Reading a minibinder's interface with a Rieske domain

Our starting design is a 90-residue minibinder that lays a loop, its third strand and its second helix against a Rieske domain-containing protein from Gemmataceae. Nothing here is measured: every structure and every effect is a prediction.

The target: MNLAISPTRMVSVRVCRVDELPIGLGRAFEIGGQSVAIFRTRSERIFALANRCPHKGGPLADGMLAGESVVCPMHSFRFDPQDGACDQPGICAVTTYPVDVVADEVFVQMPQE

The starting binder: GRIIVEISSSFSEEDKEMLVDIIKSVLKEYGVDENNYEILYELYGEDEEFFENPGVLVRPDPNDDEEPEDKVMYELMKKLKKFLEKLQKR

Here is the predicted structure of the unmutated complex.
Amino acid sequence: MNLAISPTRMVSVRVCRVDELPIGLGRAFEIGGQSVAIFRTRSERIFALANRCPHKGGPLADGMLAGESVVCPMHSFRFDPQDGACDQPGICAVTTYPVDVVADEVFVQMPQE
Amino acid sequence: GRIIVEISSSFSEEDKEMLVDIIKSVLKEYGVDENNYEILYELYGEDEEFFENPGVLVRPDPNDDEEPEDKVMYELMKKLKKFLEKLQKR
């Protein structure tokens, strides 16, 4: 038997139904001790990212979408929901989390540490 | 610092008036003079069919070197978000 150290296990956490998410606006959820911002687009894409802007910790869930960018409510920095990249130089990317939708229910894939 | 609020021209006149009332009320509460903010009606572009914007964008004025106070920006967005959510439910 080969024993290996697995650094992270991913856990699928049911969060809400799709229709509980407003379009173009965010909602904050506490998942496994992490604050997670979840957004829904008009085309029904769902994004999940850490609910803290790397700039000054602004809650991203209280921002809005502009296009498919997440706009931080405090300084309007924009984050790409696919990789968390910021549109401003020198700002760290925000953590993103994979999302699955099954039978109109939203599941977020969270690392179990 | 100076604040810009962009409102979609596609809102009804009644909804635009309510949005403006919310914006002015919040900014007055935090002592922001009318010379320190501007409301524009030119938010949406032509290629937005797969992007979602709820019809309002709040941002610092790019021509002002001083950033607006964080609490003002946050409270403004929070109040606008609450109203926009109500519009989506009707």

The binder's loop lies by target R42 and L65, and its strand by target V71 and S76. The helix runs from target M74 and H75, past D62 and M64, to I23 and L25. In what follows, substitutions are always in the binder, and the residues they touch belong to the target.

Design 1. We begin with E48D/F51A/N53L/L57H. E48 grazes G67, F51 has no lasting partner, N53 hydrogen-bonds to the L65 backbone, and L57 rests on V71. The thing to know about this set is that it weakens the predicted interaction. No reliable placement emerges. Leucine cannot make asparagine's side-chain hydrogen bond and histidine makes a greasy contact more polar, so either could contribute.

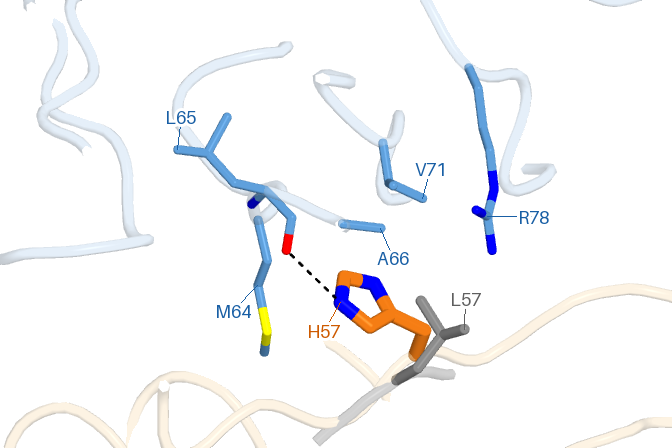
L57H near target M64, L65, A66, V71 and R78, with the old side chain gray, the new one orange and target residues blue. These views use one predicted model apiece and draw its polar contacts as dashes; the text counts only contacts that most of the models share.

Design 2. Back on the starting design, take E52L/P54Y. E52 touches T41, R42 and L65 and hydrogen-bonds to the R42 backbone; P54 sits against G24, L25 and M64. The predicted outcome is a destabilized complex. Its arrangement is uncertain, perhaps because leucine gives up a polar contact or tyrosine crowds proline's small site.

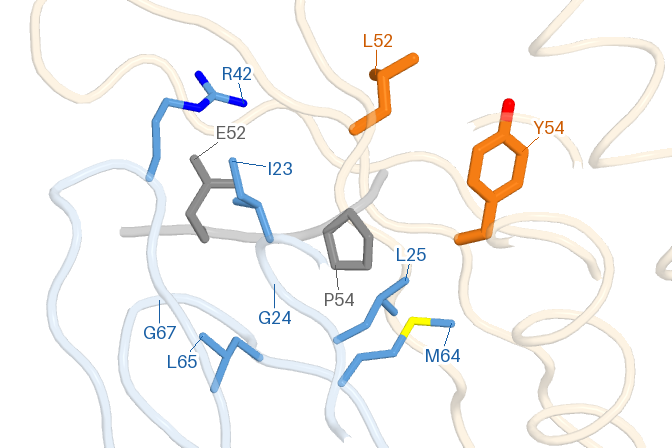
E52L/P54Y laid onto the earlier pose, with target G24, L25, R42 and M64.

Design 3. Next is E48M/E85K, at the residue skimming G67 and a helix glutamate lying against P22 and L25. Incorporating these is expected to leave affinity about the same. M48 finds no regular partner, while K85 keeps both neighbors, suggesting that this contact uses the side chain's carbon stem more than its charge. We keep the starting design.

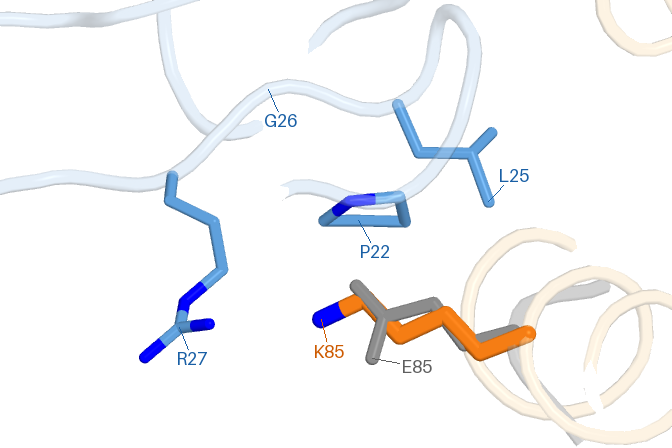
E85K beside target P22, L25, G26 and R27.

Design 4. Consider M77F/Q88W in the helix. M77 touches M64 and P73; Q88 touches I23 and hydrogen-bonds to its backbone. Within the binder, this change increases predicted affinity. F77 adds G63 and V71 to its contacts, and W88 meets L25 and R42. The binder shifts, gaining hydrogen bonds from Y44 to R78 and N53 to G67. The rings probably cover more nonpolar surface, though we cannot separate their effects. This becomes the best design so far, and we build on it.

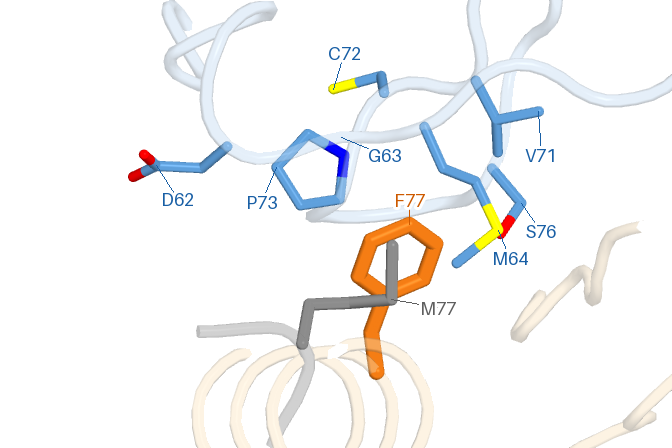
M77F among target G63, M64, V71 and P73.

Design 5. In F50D/V58L, F50 lies against A66 and G67, and V58 hydrogen-bonds through its backbone to S76. What we need to know is that the pair greatly weakens the modelled interaction. The binder cannot be placed with confidence. Aspartate may put a charge on nonpolar surface, and leucine favors a strand less than valine does.

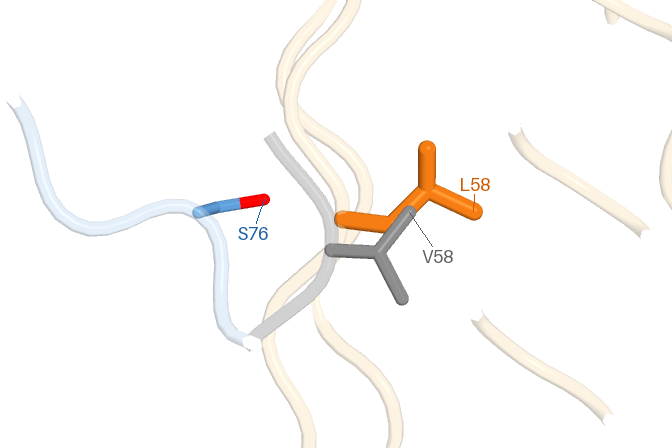
V58L beside target S76.

Design 6. Now Y44V/E85Q: the Y44 backbone bonds to R78, and E85 touches L25. The computed outcome is a strongly destabilized complex, with no dependable pose. The contacts explain little, since valine keeps a backbone and glutamine keeps glutamate's length.

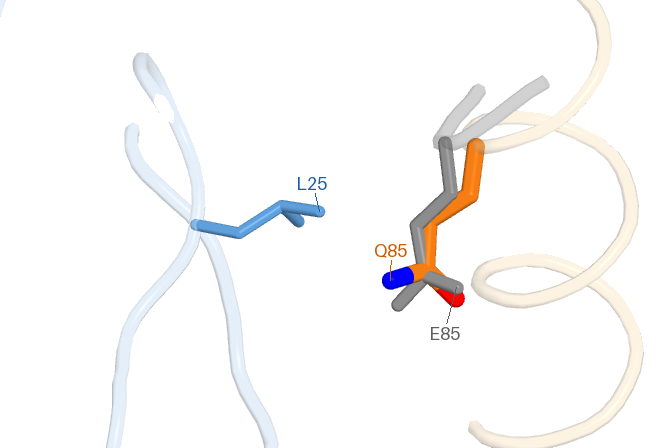
E85Q beside target L25.

Design 7. Take D70N/K81E. D70 forms a salt bridge with K56, hydrogen-bonds to H75 and touches M74. K81 lies along L25 and M64 and hydrogen-bonds to the D62 and G63 backbones. Incorporating these is predicted to reduce affinity sharply. N70 keeps only M74, and E81 only L25. A plausible culprit is glutamate, which cannot donate to backbone carbonyls and brings negative charge near D62.

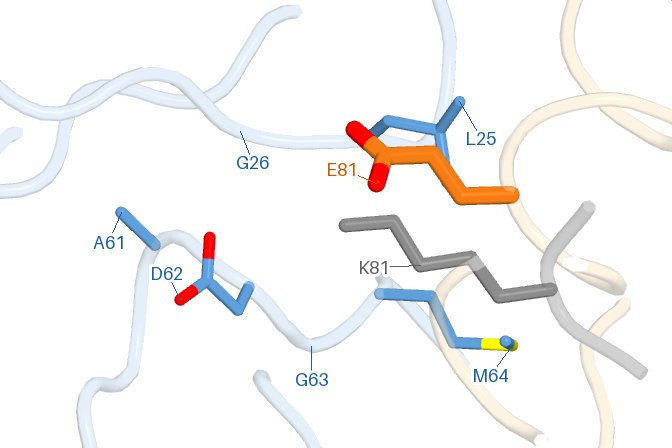
K81E near target L25, D62, G63 and M64.

Design 8. Here we have L43I/E52P/N53I/L57M. L43 brushes A66 and R78, the E52 backbone bonds to R42, N53 bonds to R42 and G67, and L57 touches V71, S76 and R78. This change greatly decreases the binder's expected affinity. No trustworthy pose remains; proline restricts the backbone and isoleucine lacks asparagine's amide, so the loop's hydrogen bonding may suffer.

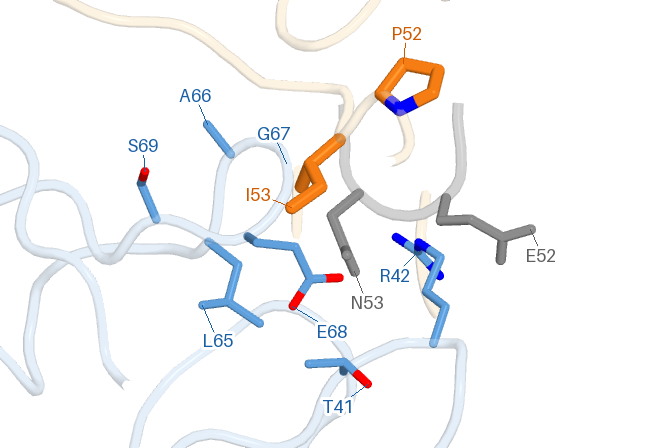
N53I and E52P laid onto the earlier pose, with target T41, R42, L65 and G67.

Design 9. In N53W/V56A, N53 has those same hydrogen bonds and touches L65, while V56 rests on M64. The point about this pair is that it weakens the predicted interaction severely. W53 only grazes R42, A56 hardly reaches M64, and the bond from Y44 to R78 goes. A bulky ring probably cannot replace the small amide, and alanine offers less surface.

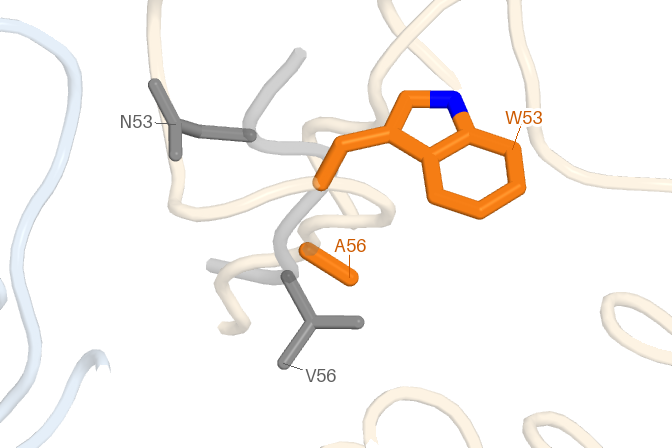
N53W/V56A, with the old binder laid onto the new pose and no target residue close enough to draw.

Design 10. Now G45E/F51T/P54T/D70A. G45 and F51 have no persistent contacts, P54 by now just brushes L65, and D70 engages K56, M74 and H75. The predicted outcome is a far more stable complex. The binder shifts: the T51 backbone bonds to R42, T54 settles against G24 and L25, and A70 touches M74 and H75, while E45 stays free. Elsewhere, E49 gains a salt bridge with R78 and a backbone bond to G67, and E52 bonds to T41, although the bonds from Y44 to R78 and N53 to G67 are lost. A reseated loop is the likely reason, but no single substitution can take the credit. This is now the best design so far, and our new base.

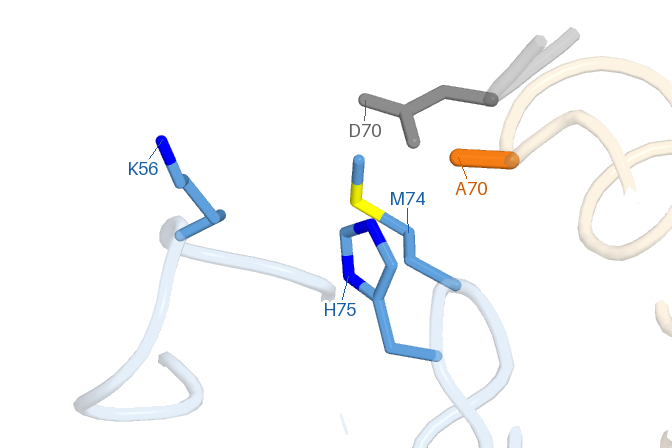
D70A beside target K56, M74 and H75.

Design 11. Consider P60Q/M73L/F77L/W88V. P60 touches S76; M73 skims P73, M74 and S76; F77 covers G63, M64, V71 and P73; and W88 now lies along D19 through I23. Incorporating these should cut affinity heavily, by prediction. Q60 gains hydrogen bonds to M74 and S76, and L73 rests on P73, but L77 keeps only M64 and P73, and V88 only I23. Lost aromatic coverage probably outweighs the new bonds.

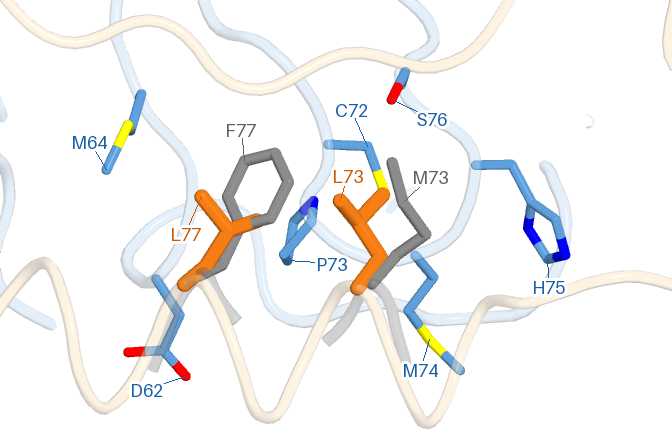
F77L and M73L near target M64, P73, M74 and S76.

Design 12. V56M/M73Y alters two light contacts, V56 with M64 and M73 around P73. This change greatly lowers the binder's computed affinity. M56 meets M64 more fully and Y73 remains marginal, but backbone bonds from E49 to G67 and E52 to R42 disappear. The extra bulk may nudge the loop out of place.

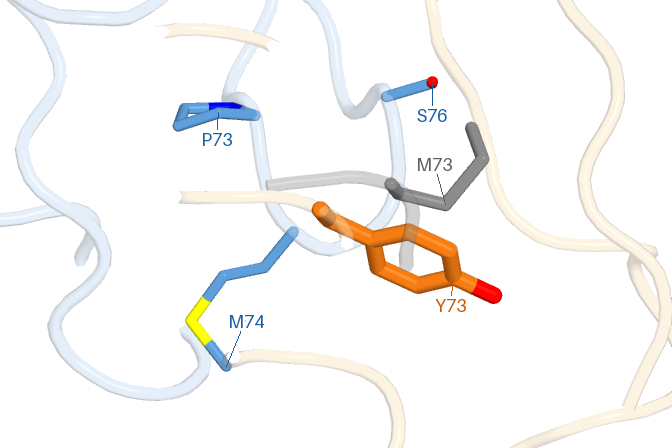
M73Y near target P73, M74 and S76.

Design 13. Next is T54S/M73K, with T54 against G24 and L25 and M73 at the fringe of P73, M74 and S76. The thing to know is that it greatly weakens the predicted interaction. The placement becomes uncertain. Losing threonine's methyl or adding charge near nonpolar residues could matter, though these contacts hardly explain so large a drop.

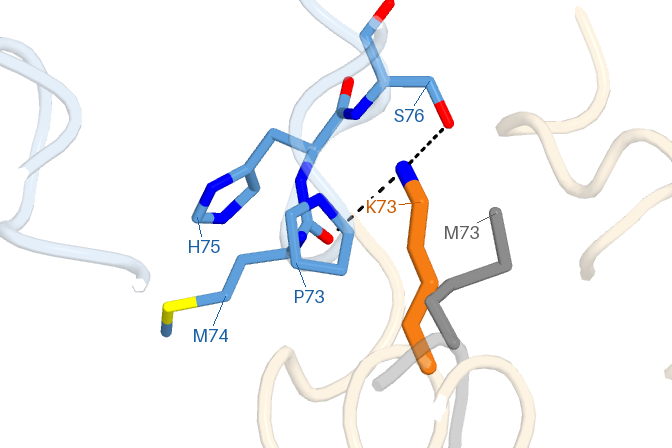
M73K near target P73, M74, H75 and S76.

Design 14. L57F/V58T changes the strand, where L57 touches A66 and V58 touches M64. The modelled outcome is a badly destabilized complex, without a credible pose. The ring may not fit, and threonine brings a hydroxyl to a greasy contact.

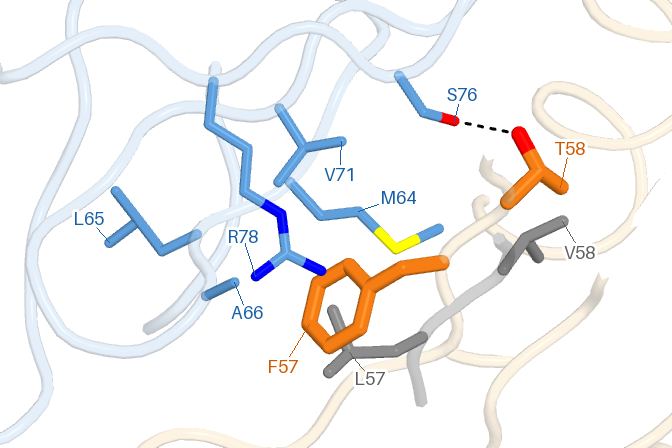
L57F/V58T near target M64, A66 and V71.

Design 15. Take E49V/N53D/V56W/Y74K. E49 engages G67 and R78, N53 bonds to the L65 backbone, and V56 brushes M64. Y74 lies against P59, D62 and P73, hydrogen-bonding to the latter two. Incorporating these is expected to reduce affinity steeply. The binder finds no clear position, plausibly because a salt bridge, a hydrogen-bond donor and an aromatic contact go together.

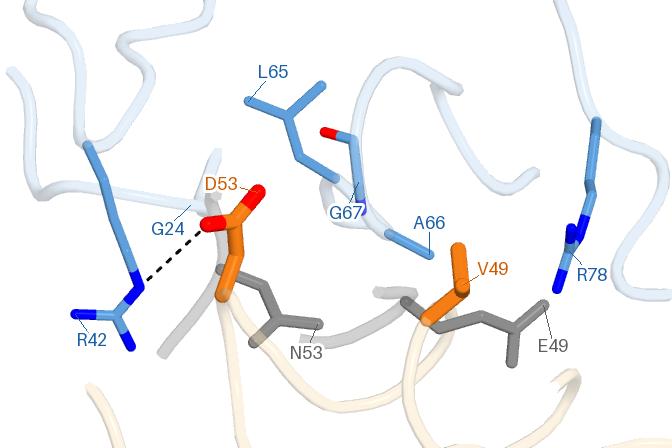
N53D and E49V near target L65, G67 and R78.

Design 16. In E52A/K81Q, E52 hydrogen-bonds to T41, R42 and S43, though it sits near the like-charged E68. K81 touches L25, bonds to the G26 and A61 backbones and forms a salt bridge with D62. This change greatly decreases the binder's predicted affinity. A52 keeps only a backbone bond to R42; Q81 bonds to the D62 and G63 backbones but has no charge. Both losses probably count.

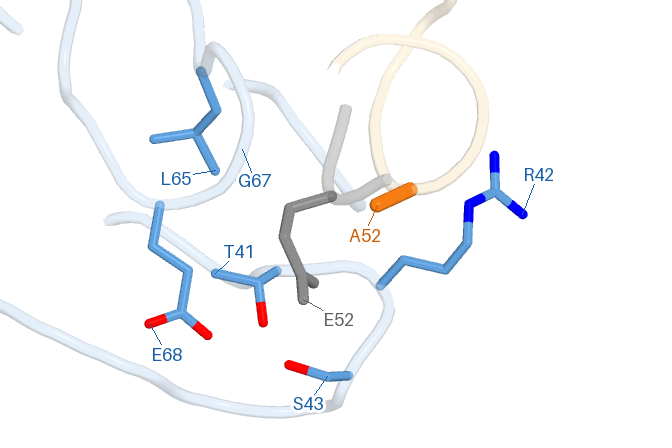
E52A near target T41, R42, S43 and E68.

Design 17. Now L84V/E85D, where L84 grazes L25 and E85 lies against P22 and L25. What matters here is that the pair weakens the computed interaction a great deal. V84 loses contact and D85 keeps only L25. In the loop, T54 gains bonds, but E49 lets go of G67 and R78. These shorter side chains, both less suited to a helix, may alter how the binder sits.

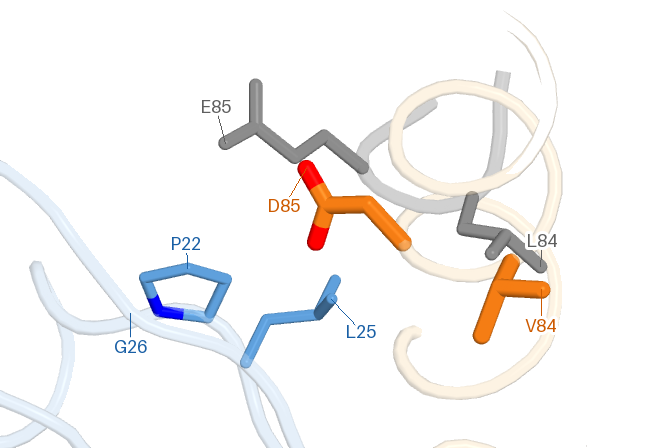
L84V/E85D near target P22, L25 and G26.

Design 18. F77I/L84I replaces the ring over M64, V71 and P73 and the leucine near L25. The predicted outcome is a much less stable complex. I77 reaches only P73, I84 has no regular partner, and the loop rearranges as in design 17. Isoleucine, like leucine earlier, seems unable to span this patch.

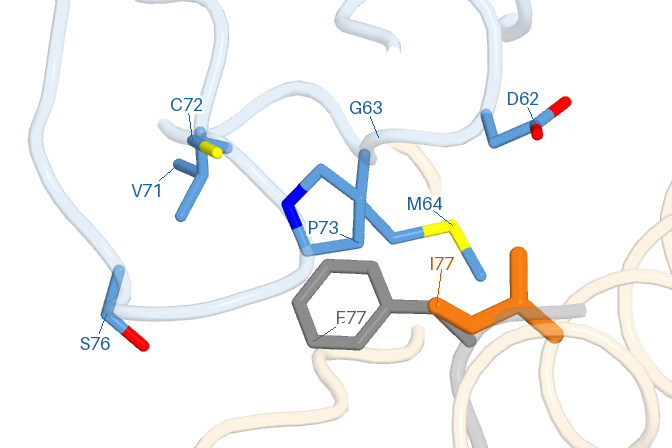
F77I among target G63, M64, V71 and P73.

Design 19. Consider V58Y/A70V/Y74D/L80V. V58 and L80 touch M64, A70 touches M74 and H75, and Y74 spans P59, D62 and P73. Incorporating these is predicted to lower affinity drastically. No convincing pose results. Aspartate next to D62 is one suspect, and the other substitutions reshape close contacts.

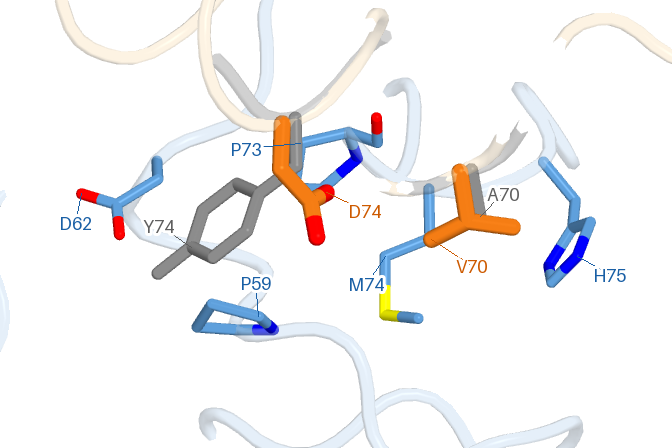
Y74D and A70V laid onto the earlier pose, with target P59, D62, P73, M74 and H75.

The best overall is design 10, which carries G45E/F51T/P54T/D70A/M77F/Q88W. It is predicted to bind far better than the start, with a confidently modelled interface.

Its sequence: GRIIVEISSSFSEEDKEMLVDIIKSVLKEYGVDENNYEILYELYEEDEEFTENTGVLVRPDPNDDEEPEAKVMYELFKKLKKFLEKLWKR

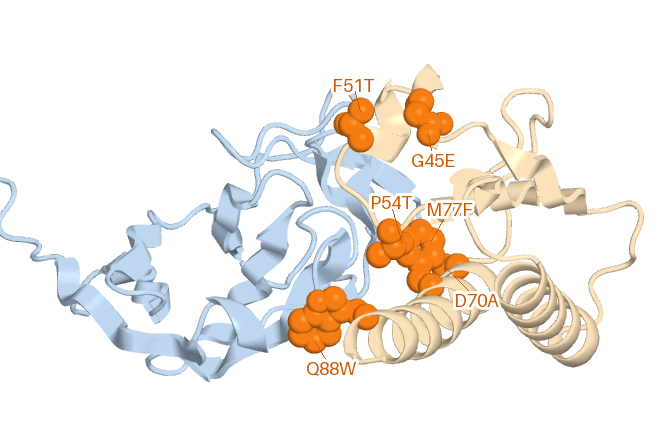
The whole final complex, target pale blue and binder pale orange, with side chains that differ from the start as orange spheres.

So what does this target want? Remember that these substitutions came in groups, so individual preferences are inferences. On the binder's helix, the predictions favor aromatic side chains: F77 over target M64, V71 and P73, Y74 by target P59 and D62, and W88 along target D19 through I23. They favor a positive K81 near target D62 and a long side chain at 85, while alanine suffices at 70. Binder L57, V58 and L80 supply nonpolar contacts with target A66 and M64.

In the binder's loop, they favor polar residues: E49 for target R78, E52 for target T41 through S43, N53 for the target L65 backbone, and a compact T54 against target G24 and L25, with T51 bonding through its backbone to target R42. They argue against shrinking the helix's rings, putting acids near target D62, or filling the loop's hydrogen-bonding positions with greasy side chains.